Interviewer: The target is a ferredoxin from Bacteroidota, or possibly one domain of it: MAKPNPQLISAIERTVLKLQTGAPYEWGHMGACNCGNLAQELTKLTKGEIHQYAMQRHGDWNEQLIDYCPTSGYPMDLMISKMIDAGLSIDDLAHLERLSDQTILRQIPKERRDKMNQNSREDVILYMQTWANLLREKWIENQEISDALRVEKKLNQPALV

The starting design is a 91-residue minibinder: SEEEREREARRAYREFLRLLREVRREHPGYSREEAILFAYARLLKRLGFHPMEIRLGLFELKQMIKRRGIRIDERFIRELHREFFGRFVAQ

The predicted pose of the binder on its target:
């Protein structure tokens, strides 16, 4: 699971809001899929720009793979690198495309998660909101661990302290 | 089961080798790295991954190649395939 940080949490929540308000969503479309919508928030690229990166140079996405060059970089590799720099892992992105991270799914009632479908806008929204909530909880927990070292006893003291 | 995952990884490696030979025939000018990446992309497509997923897999493969000392052999491809599949299917 991604390393919790405020920038990433905010980007996920903005993605959720945009999907709730009707942003284009199409599983399998590089700029409008699960990762594509999150990438728009993390990179400030549009749906069309992300799609153009994916289709650049040779028309067919298969042929675009021929353009790999370690020294020149590839636009899609740059986009993925930016998402990783924002605290995501490749695993997080792969799981986002399939709504498949079990730590996230565990937070969703069994009856609901058994019906999860990556082609459903509503299911992507639920998954991503759950993910943002978990990251926020983890981030807060990290702050509380740091504070717990200063509190030698959980005080049953009256409210004056 | 673990046995099933190993059988699948072995089948995937054999299919990768077949695809790599095809790519080298069709594109004799490709470098070794280019041919490997293209063959792996074809493998992932045959396994039903969609374009973003294929790009993520290729990005990871490129990072592994860059780390030096990684030899592209049966063990390497089996481990890569096993890890990548586990992210999408076995969670």
């Amino acid at each position: 699971m991604a390393k919790p940080n405020p920038q990433l949490i905010s980007a996920i929540e903005r993605t959720v809001l945009k999907l709730q308000t009707g942003a284009p969503y199409e599983w399998g479309h590089m700029g409008a899929c699960n990762c594509g919508n999150l990438a728009q928030e993390l990179t400030k690229l549009t749906k069309g720009e992300i799609h153009q990166y994916a289709m650049q140079r040779h028309g067919d996405w298969n042929e675009q793979l021929i353009d790999y060059c370690p020294t020149s970089g590839y636009p899609m590799d740059l986009m993925i690198s930016k998402m990783i720099d924002a605290g995501l892992s490749i695993d997080d992105l792969a799981h986002l495309e399939r709504l498949s991270d079990q730590t996230i799914l565990r937070q969703i009632p069994k009856e609901r998660r058994d019906k999860m479908n990556q082609n459903s806008r509503e299911d992507v929204i639920l998954y991503m909101q759950t993910w943002a909530n978990l990251l926020r909880e983890k981030w807060i927990e990290n702050q509380e661990i740091s504070d717990a070292l200063r509190v030698e006893k959980k005080l049953n003291q009256p409210a004056l302290v | 089961s673990e046995e099933e995952r190993e059988r699948e990884a072995r089948r995937a490696y054999r299919e990768f080798l077949r695809l790599l030979r095809e790519v080298r025939r069709e594109h004799p000018g490709y470098s070794r790295e280019e041919a490997i990446l293209f063959a792996y992309a074809r493998l992932l497509k045959r396994l039903g991954f969609h374009p973003m997923e294929i790009r993520l897999g290729l990005f990871e493969l490129k990072q592994m190649i860059k780390r030096r000392g990684i030899r592209i052999d049966e063990r390497f491809i089996r481990e890569l395939h096993r890890e990548f599949f586990g992210r999408f299917v076995a969670q």

How does it sit?

Designer: Mainly on its third helix. Binder P51, M52, L56 and F59 lie along a largely hydrophobic stretch of the target that includes M30, W61, I80 and I90. Binder E53, K62 and R87 form salt bridges with target R98, D77 and D91, respectively. All structures and binding changes here come from a model's assessment of predicted interfaces, not from measurement.

Interviewer: The first candidate pairs K45Y with M52A. Binder K45 rests on target W61, and M52 nestles among target M30, C33, C35, M76 and E97. What happens?

Designer: Computed binding goes down sharply, and the model cannot place the binder reliably. Alanine probably leaves methionine's pocket empty, though K45Y may share the blame.

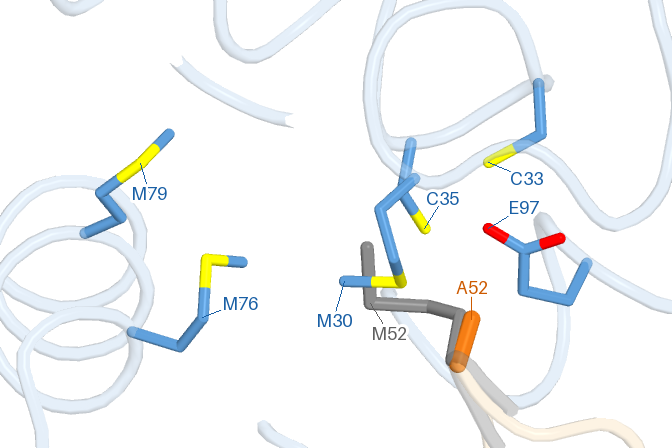
M52A near target M30, C33, C35 and E97, with the old side chain gray, the new one orange and target residues blue. The close-ups each come from a single predicted structure, whose polar contacts are dashed; the text counts only contacts that most of the models share.

Interviewer: What about E33M with R55W? Binder E33 has no lasting target contact, while R55 touches target M76 and hydrogen-bonds to the backbone of target A54.

Designer: The score is essentially unchanged. M33 stays off the target, and the binder shifts, with W55 against target M30, W61, L65, I66, Y68 and M76. That extra packing may only offset the lost hydrogen bond. The starting design remains the working design.

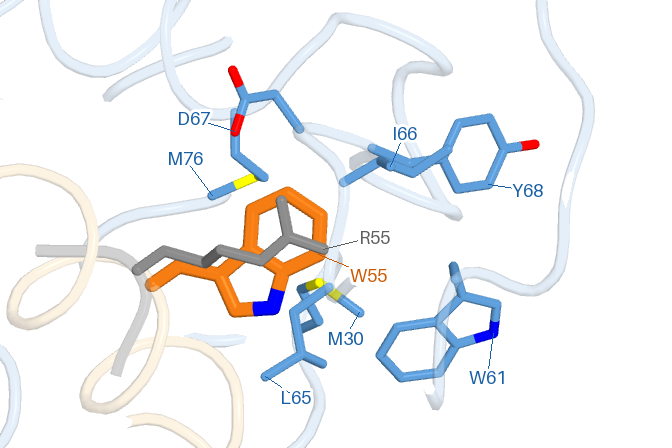
R55W with target M30, W61, L65, Y68 and M76.

Interviewer: Now E33P with F59L. Binder E33 is off the interface, and F59 lies against target D77, I80, I84 and I90.

Designer: The calculation strongly disfavors the pair and finds no dependable binding position. Proline could disrupt the second helix, and leucine covers less surface than phenylalanine, but this candidate cannot separate those effects.

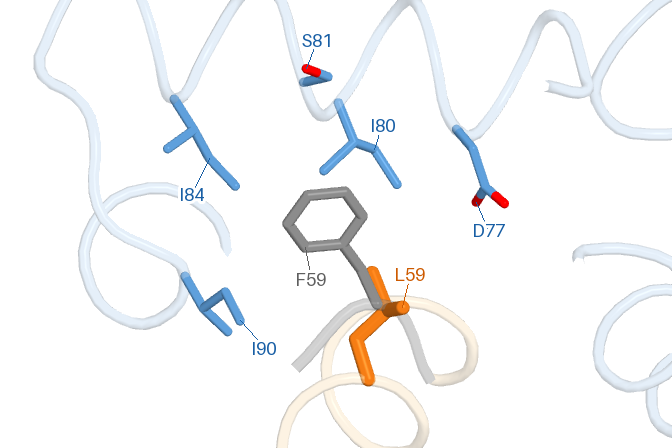
F59L beside target D77, I80, I84 and I90.

Interviewer: And L56V alone? The binder's leucine meets target I80, I90 and L93.

Designer: It is far less likely to bind, by the model, and its placement becomes uncertain. Valine is shorter and less comfortable in a helix, so it may fail to reach that hydrophobic patch.

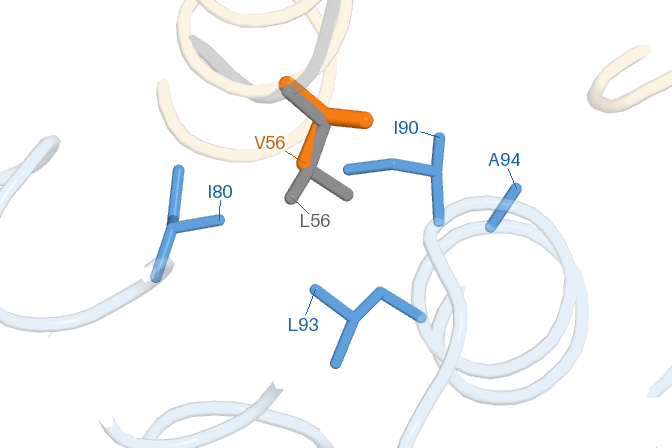
L56V among target I80, I90, L93 and A94.

Interviewer: F59M replaces the binder's ring against target D77, I80, I84 and I90. How does that fare?

Designer: The predicted effect is strongly negative, with no trustworthy arrangement of the complex. Methionine is hydrophobic too, but a flexible chain seems a poor substitute for a broad, rigid ring.

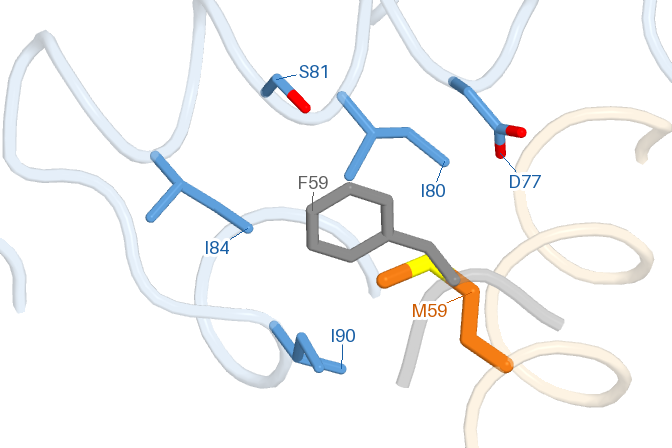
F59M with target D77, I80, I84 and I90.

Interviewer: Take A41N with M52R. Binder A41 makes no consistent contact, and M52 occupies the pocket by target M30, C33 and C35.

Designer: This is far inferior by the score, and the model settles on no clear docking. Burying a charge in that sulfur-rich pocket is plausibly costly, although A41N could contribute.

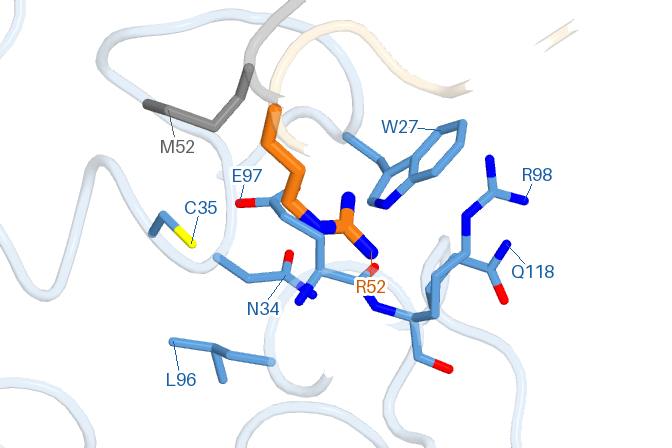
M52R, with the variant laid onto the earlier design's pose, near target W27, C35, E97 and R98.

Interviewer: What does R55N do by itself? Again, the binder's arginine touches target M76 and the backbone of target A54.

Designer: Computed binding goes up, and this becomes the working design. N55 keeps the M76 contact but not the hydrogen bond, and binder F38 picks up target N62. Perhaps a compact, neutral residue fits more easily than a long, charged one, but the contacts give no clear explanation.

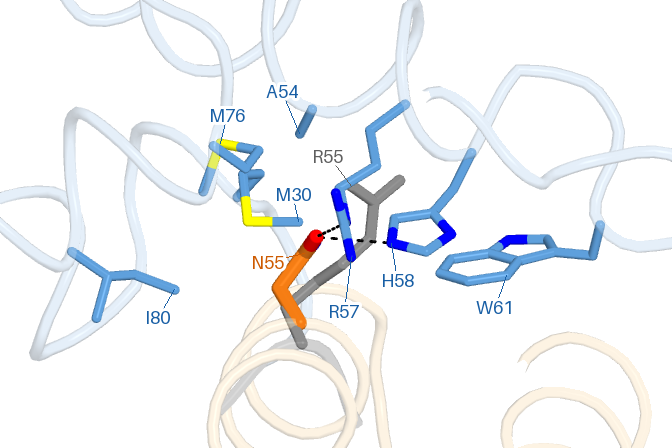
R55N with target M30, A54, W61 and M76.

Interviewer: Then F38V, where the binder's phenylalanine now lies along target N62, E63, Q64 and L65?

Designer: The calculation is about indifferent. V38 loses steady contact with the target, which suggests the ring's contacts were worth little. The working design keeps F38.

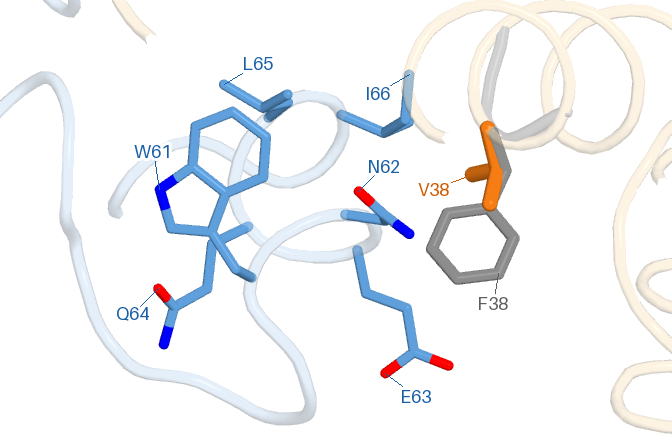
F38V near target N62, E63, Q64 and L65.

Interviewer: How about F59I, at the binder position facing target D77, I80, I84 and I90?

Designer: It is heavily disfavored by the calculation, which yields no convincing complex. Isoleucine branches close to the backbone and probably cannot span the surface the ring covers.

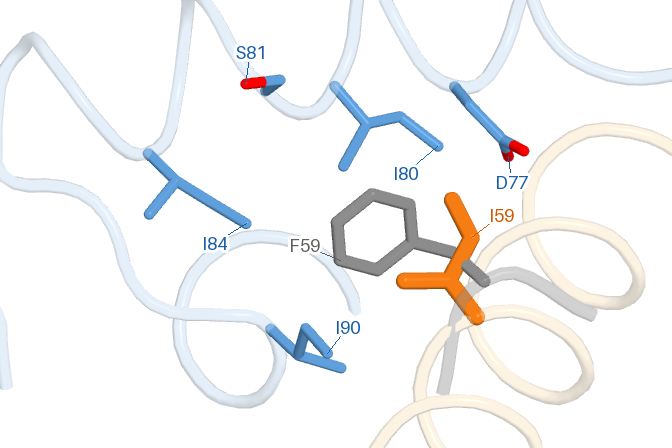
F59I beside target D77, I80, I84 and I90.

Interviewer: H50N is in the binder loop before the third helix. The histidine touches target W27, G28 and E97, and hydrogen-bonds to E97.

Designer: The predicted effect is positive, so H50N joins R55N in the working design. N50 keeps a hydrogen bond to E97 and adds one to the W27 backbone. Binder P51 gains target G28 and binder N55 gains target M30, while binder F38 leaves target N62 and binder R87 loses a backbone hydrogen bond with target S100. The small amide likely bridges its partners better and lets the helix settle closer.

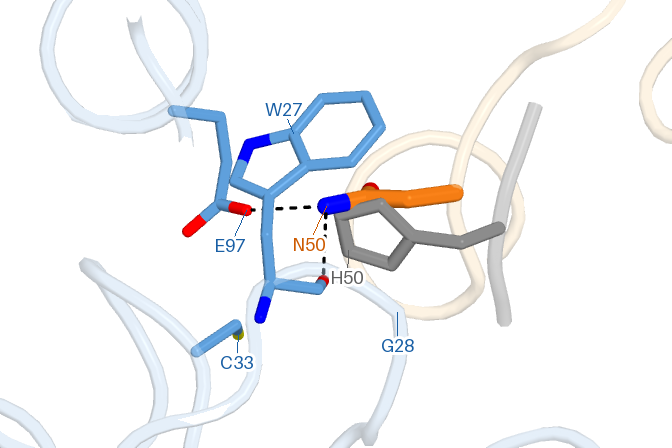
H50N with target W27, G28, C33 and E97.

Interviewer: Consider F38Q with L56Y. Binder F38 now has no stable contact, and L56 touches target I80, L93 and A94.

Designer: Computed binding goes down. Q38 reaches target D67 and Y68, hydrogen-bonding to the Y68 backbone, and Y56 adds target C35 and I90. But binder M52 loses target C35, N55 loses target M30, and N50 gives up its hydrogen bond to target W27 while gaining target G28. Tyrosine may be crowding its neighbors out of place.

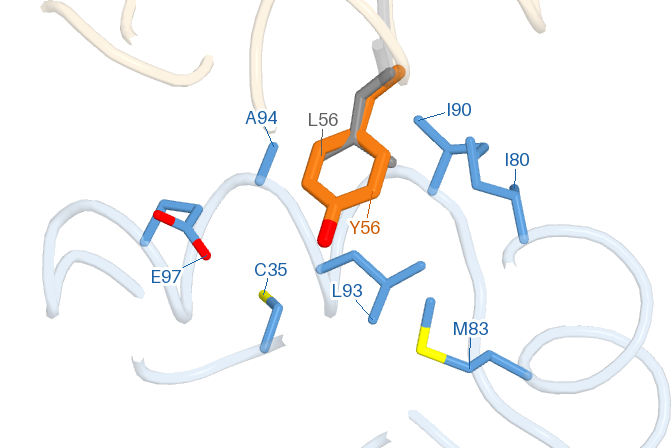
L56Y, from the candidate with F38Q, among target C35, I80, I90, L93 and A94.

Interviewer: And F38L with L56Y, replacing that same free phenylalanine and the leucine against target I80, L93 and A94?

Designer: Also inferior by the score. The binder shifts, L38 stays clear of the target, and the changes around binder positions 50, 52, 55 and 56 recur. That points toward tyrosine being too bulky, though neither candidate isolates it. Both pairs are left behind.

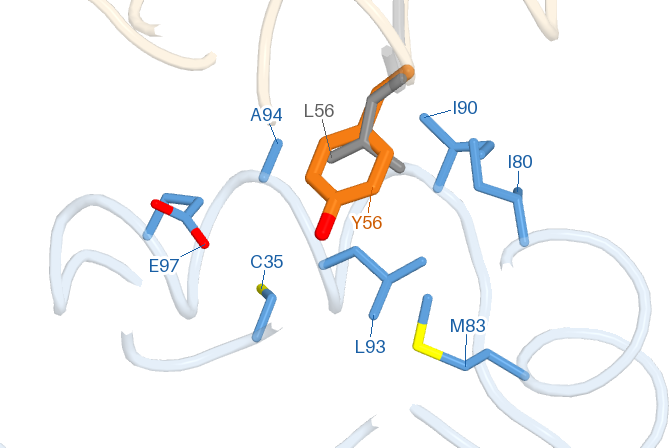
L56Y, from the candidate with F38L, among target C35, I80, I90, L93 and A94.

Interviewer: E60A changes a binder glutamate that only grazes target I90. Does it matter?

Designer: Computed binding holds about level. Alanine brushes I90 just as lightly, so the glutamate's charge appears dispensable. E60 stays.

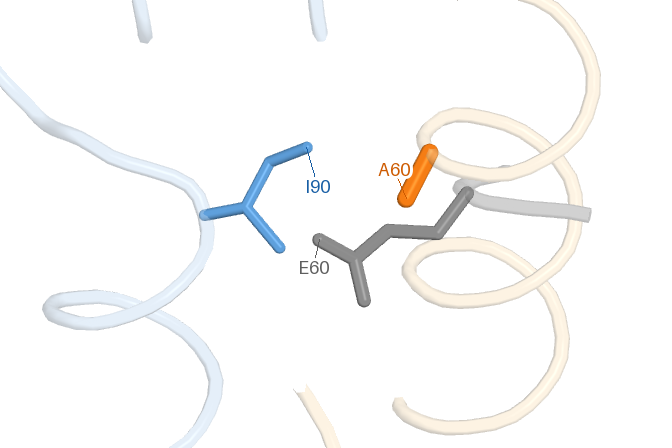
E60A beside target I90.

Interviewer: What about F59L on its own, with the binder's ring still against target D77, I80, I84 and I90?

Designer: The model makes it less likely to bind. L59 holds target I80 and I90 but loses D77 and I84, while binder E53 gains target W27. As with methionine and isoleucine, hydrophobicity without the ring's breadth seems insufficient.

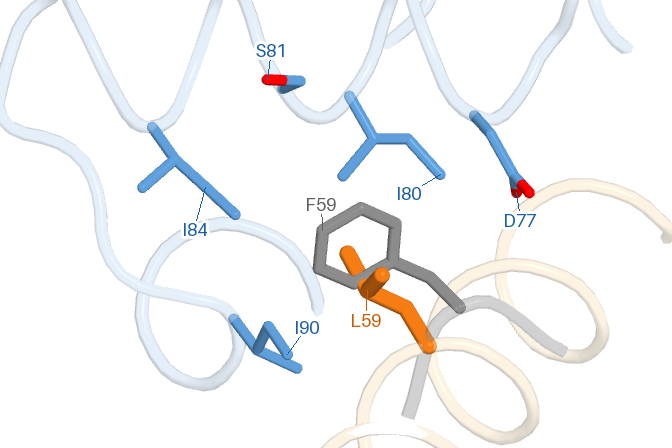
The single swap F59L with target D77, I80, I84 and I90.

Interviewer: And A41M, where the binder's alanine has no regular target partner?

Designer: The predicted effect is roughly neutral. M41 just skims target L65, and binder L56 loses target A94. The position is probably too peripheral for added bulk to help, and the swap is not kept.

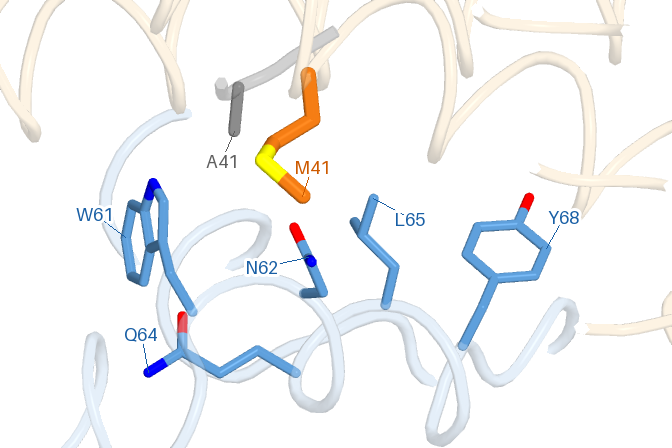
A41M near target W61, L65 and Y68.

Interviewer: Now K62R with E74P. Binder K62 forms a salt bridge with target D77, and binder E74, in the fourth helix, is off the interface.

Designer: The calculation favors the pair, and both enter the working design. R62 keeps the salt bridge and also lies against D77, while P74 stays away from the target. Arginine's flat, charged end may engage the aspartate more fully, or proline may stiffen the binder locally. Neither can take sole credit.

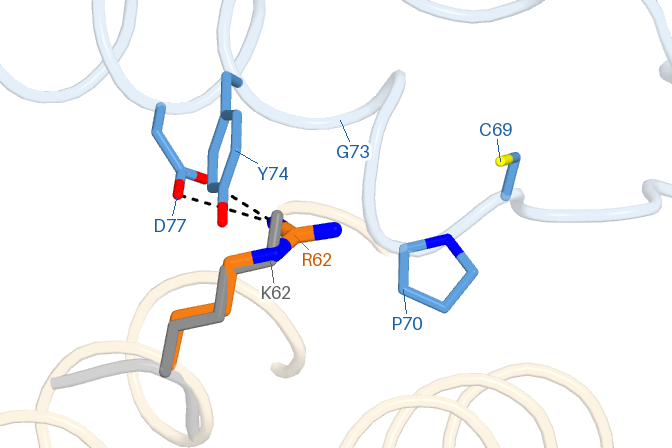
K62R, with the old binder laid onto the new pose, near target P70, Y74 and D77.

Interviewer: What happens with E60D? In this working design, the binder's glutamate rests against target I90.

Designer: Computed binding drops steeply. The binder adopts a different pose, and D60 has no lasting contact. Since alanine is tolerated here, shortening alone is an unlikely cause. Aspartate holds its charge near the backbone and suits helices poorly, which may unsettle the main binding helix.

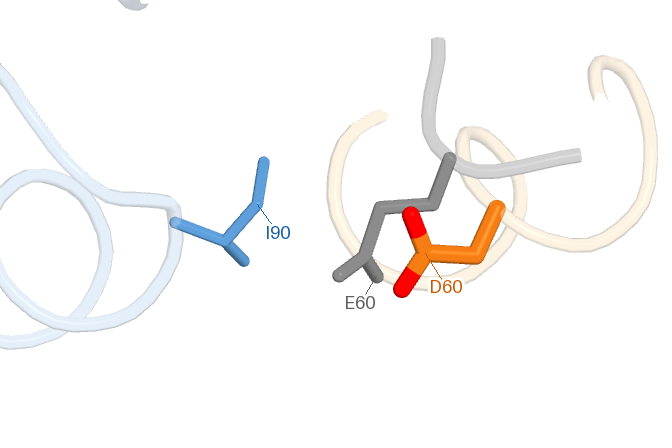
E60D beside target I90.

Interviewer: Which design comes out best overall?

Designer: The one carrying H50N, R55N, K62R and E74P. It is far superior to the start by the score, and its predicted interface is confident.

Its sequence is: SEEEREREARRAYREFLRLLREVRREHPGYSREEAILFAYARLLKRLGFNPMEINLGLFELRQMIKRRGIRIDPRFIRELHREFFGRFVAQ

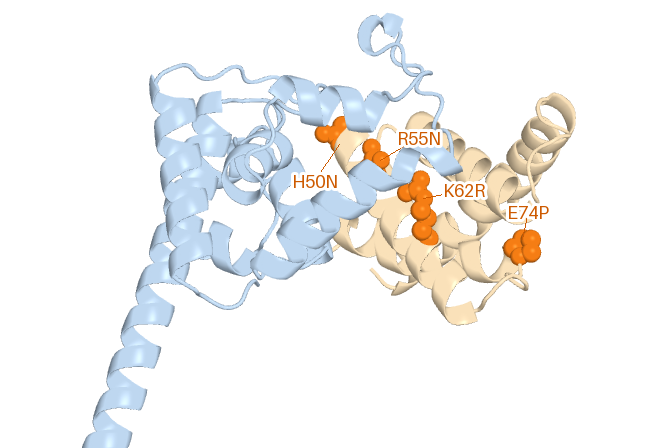
The whole final complex, with the target pale blue, the binder pale orange and side chains that differ from the start as orange spheres.

Interviewer: So what does this target want from a binder?

Designer: The predictions favor a helix with closely fitted hydrophobic side chains. Binder F59 supplies an aromatic ring across target I80, I84 and I90, and L56 a medium-sized chain against target I80, I90, L93 and A94. Binder M52 fills the pocket by target M30, C33 and C35, with P51 alongside, although M52 is only ever swapped together with another residue.

Around that core, they favor small amides: binder N50 bridging target E97 and the W27 backbone, and N55 against target M30 and M76. The predicted interface also pairs binder E53 with target R98, R62 with target D77, and R87 with target D91, while binder F88 covers target A94 and R98.

They disfavor aliphatic replacements at binder position 59, valine and probably tyrosine at 56, aspartate at 60, and probably alanine or arginine at 52. Extra contacts at peripheral positions 38 and 41 bring no evident predicted gain, and are not worth disturbing the core for.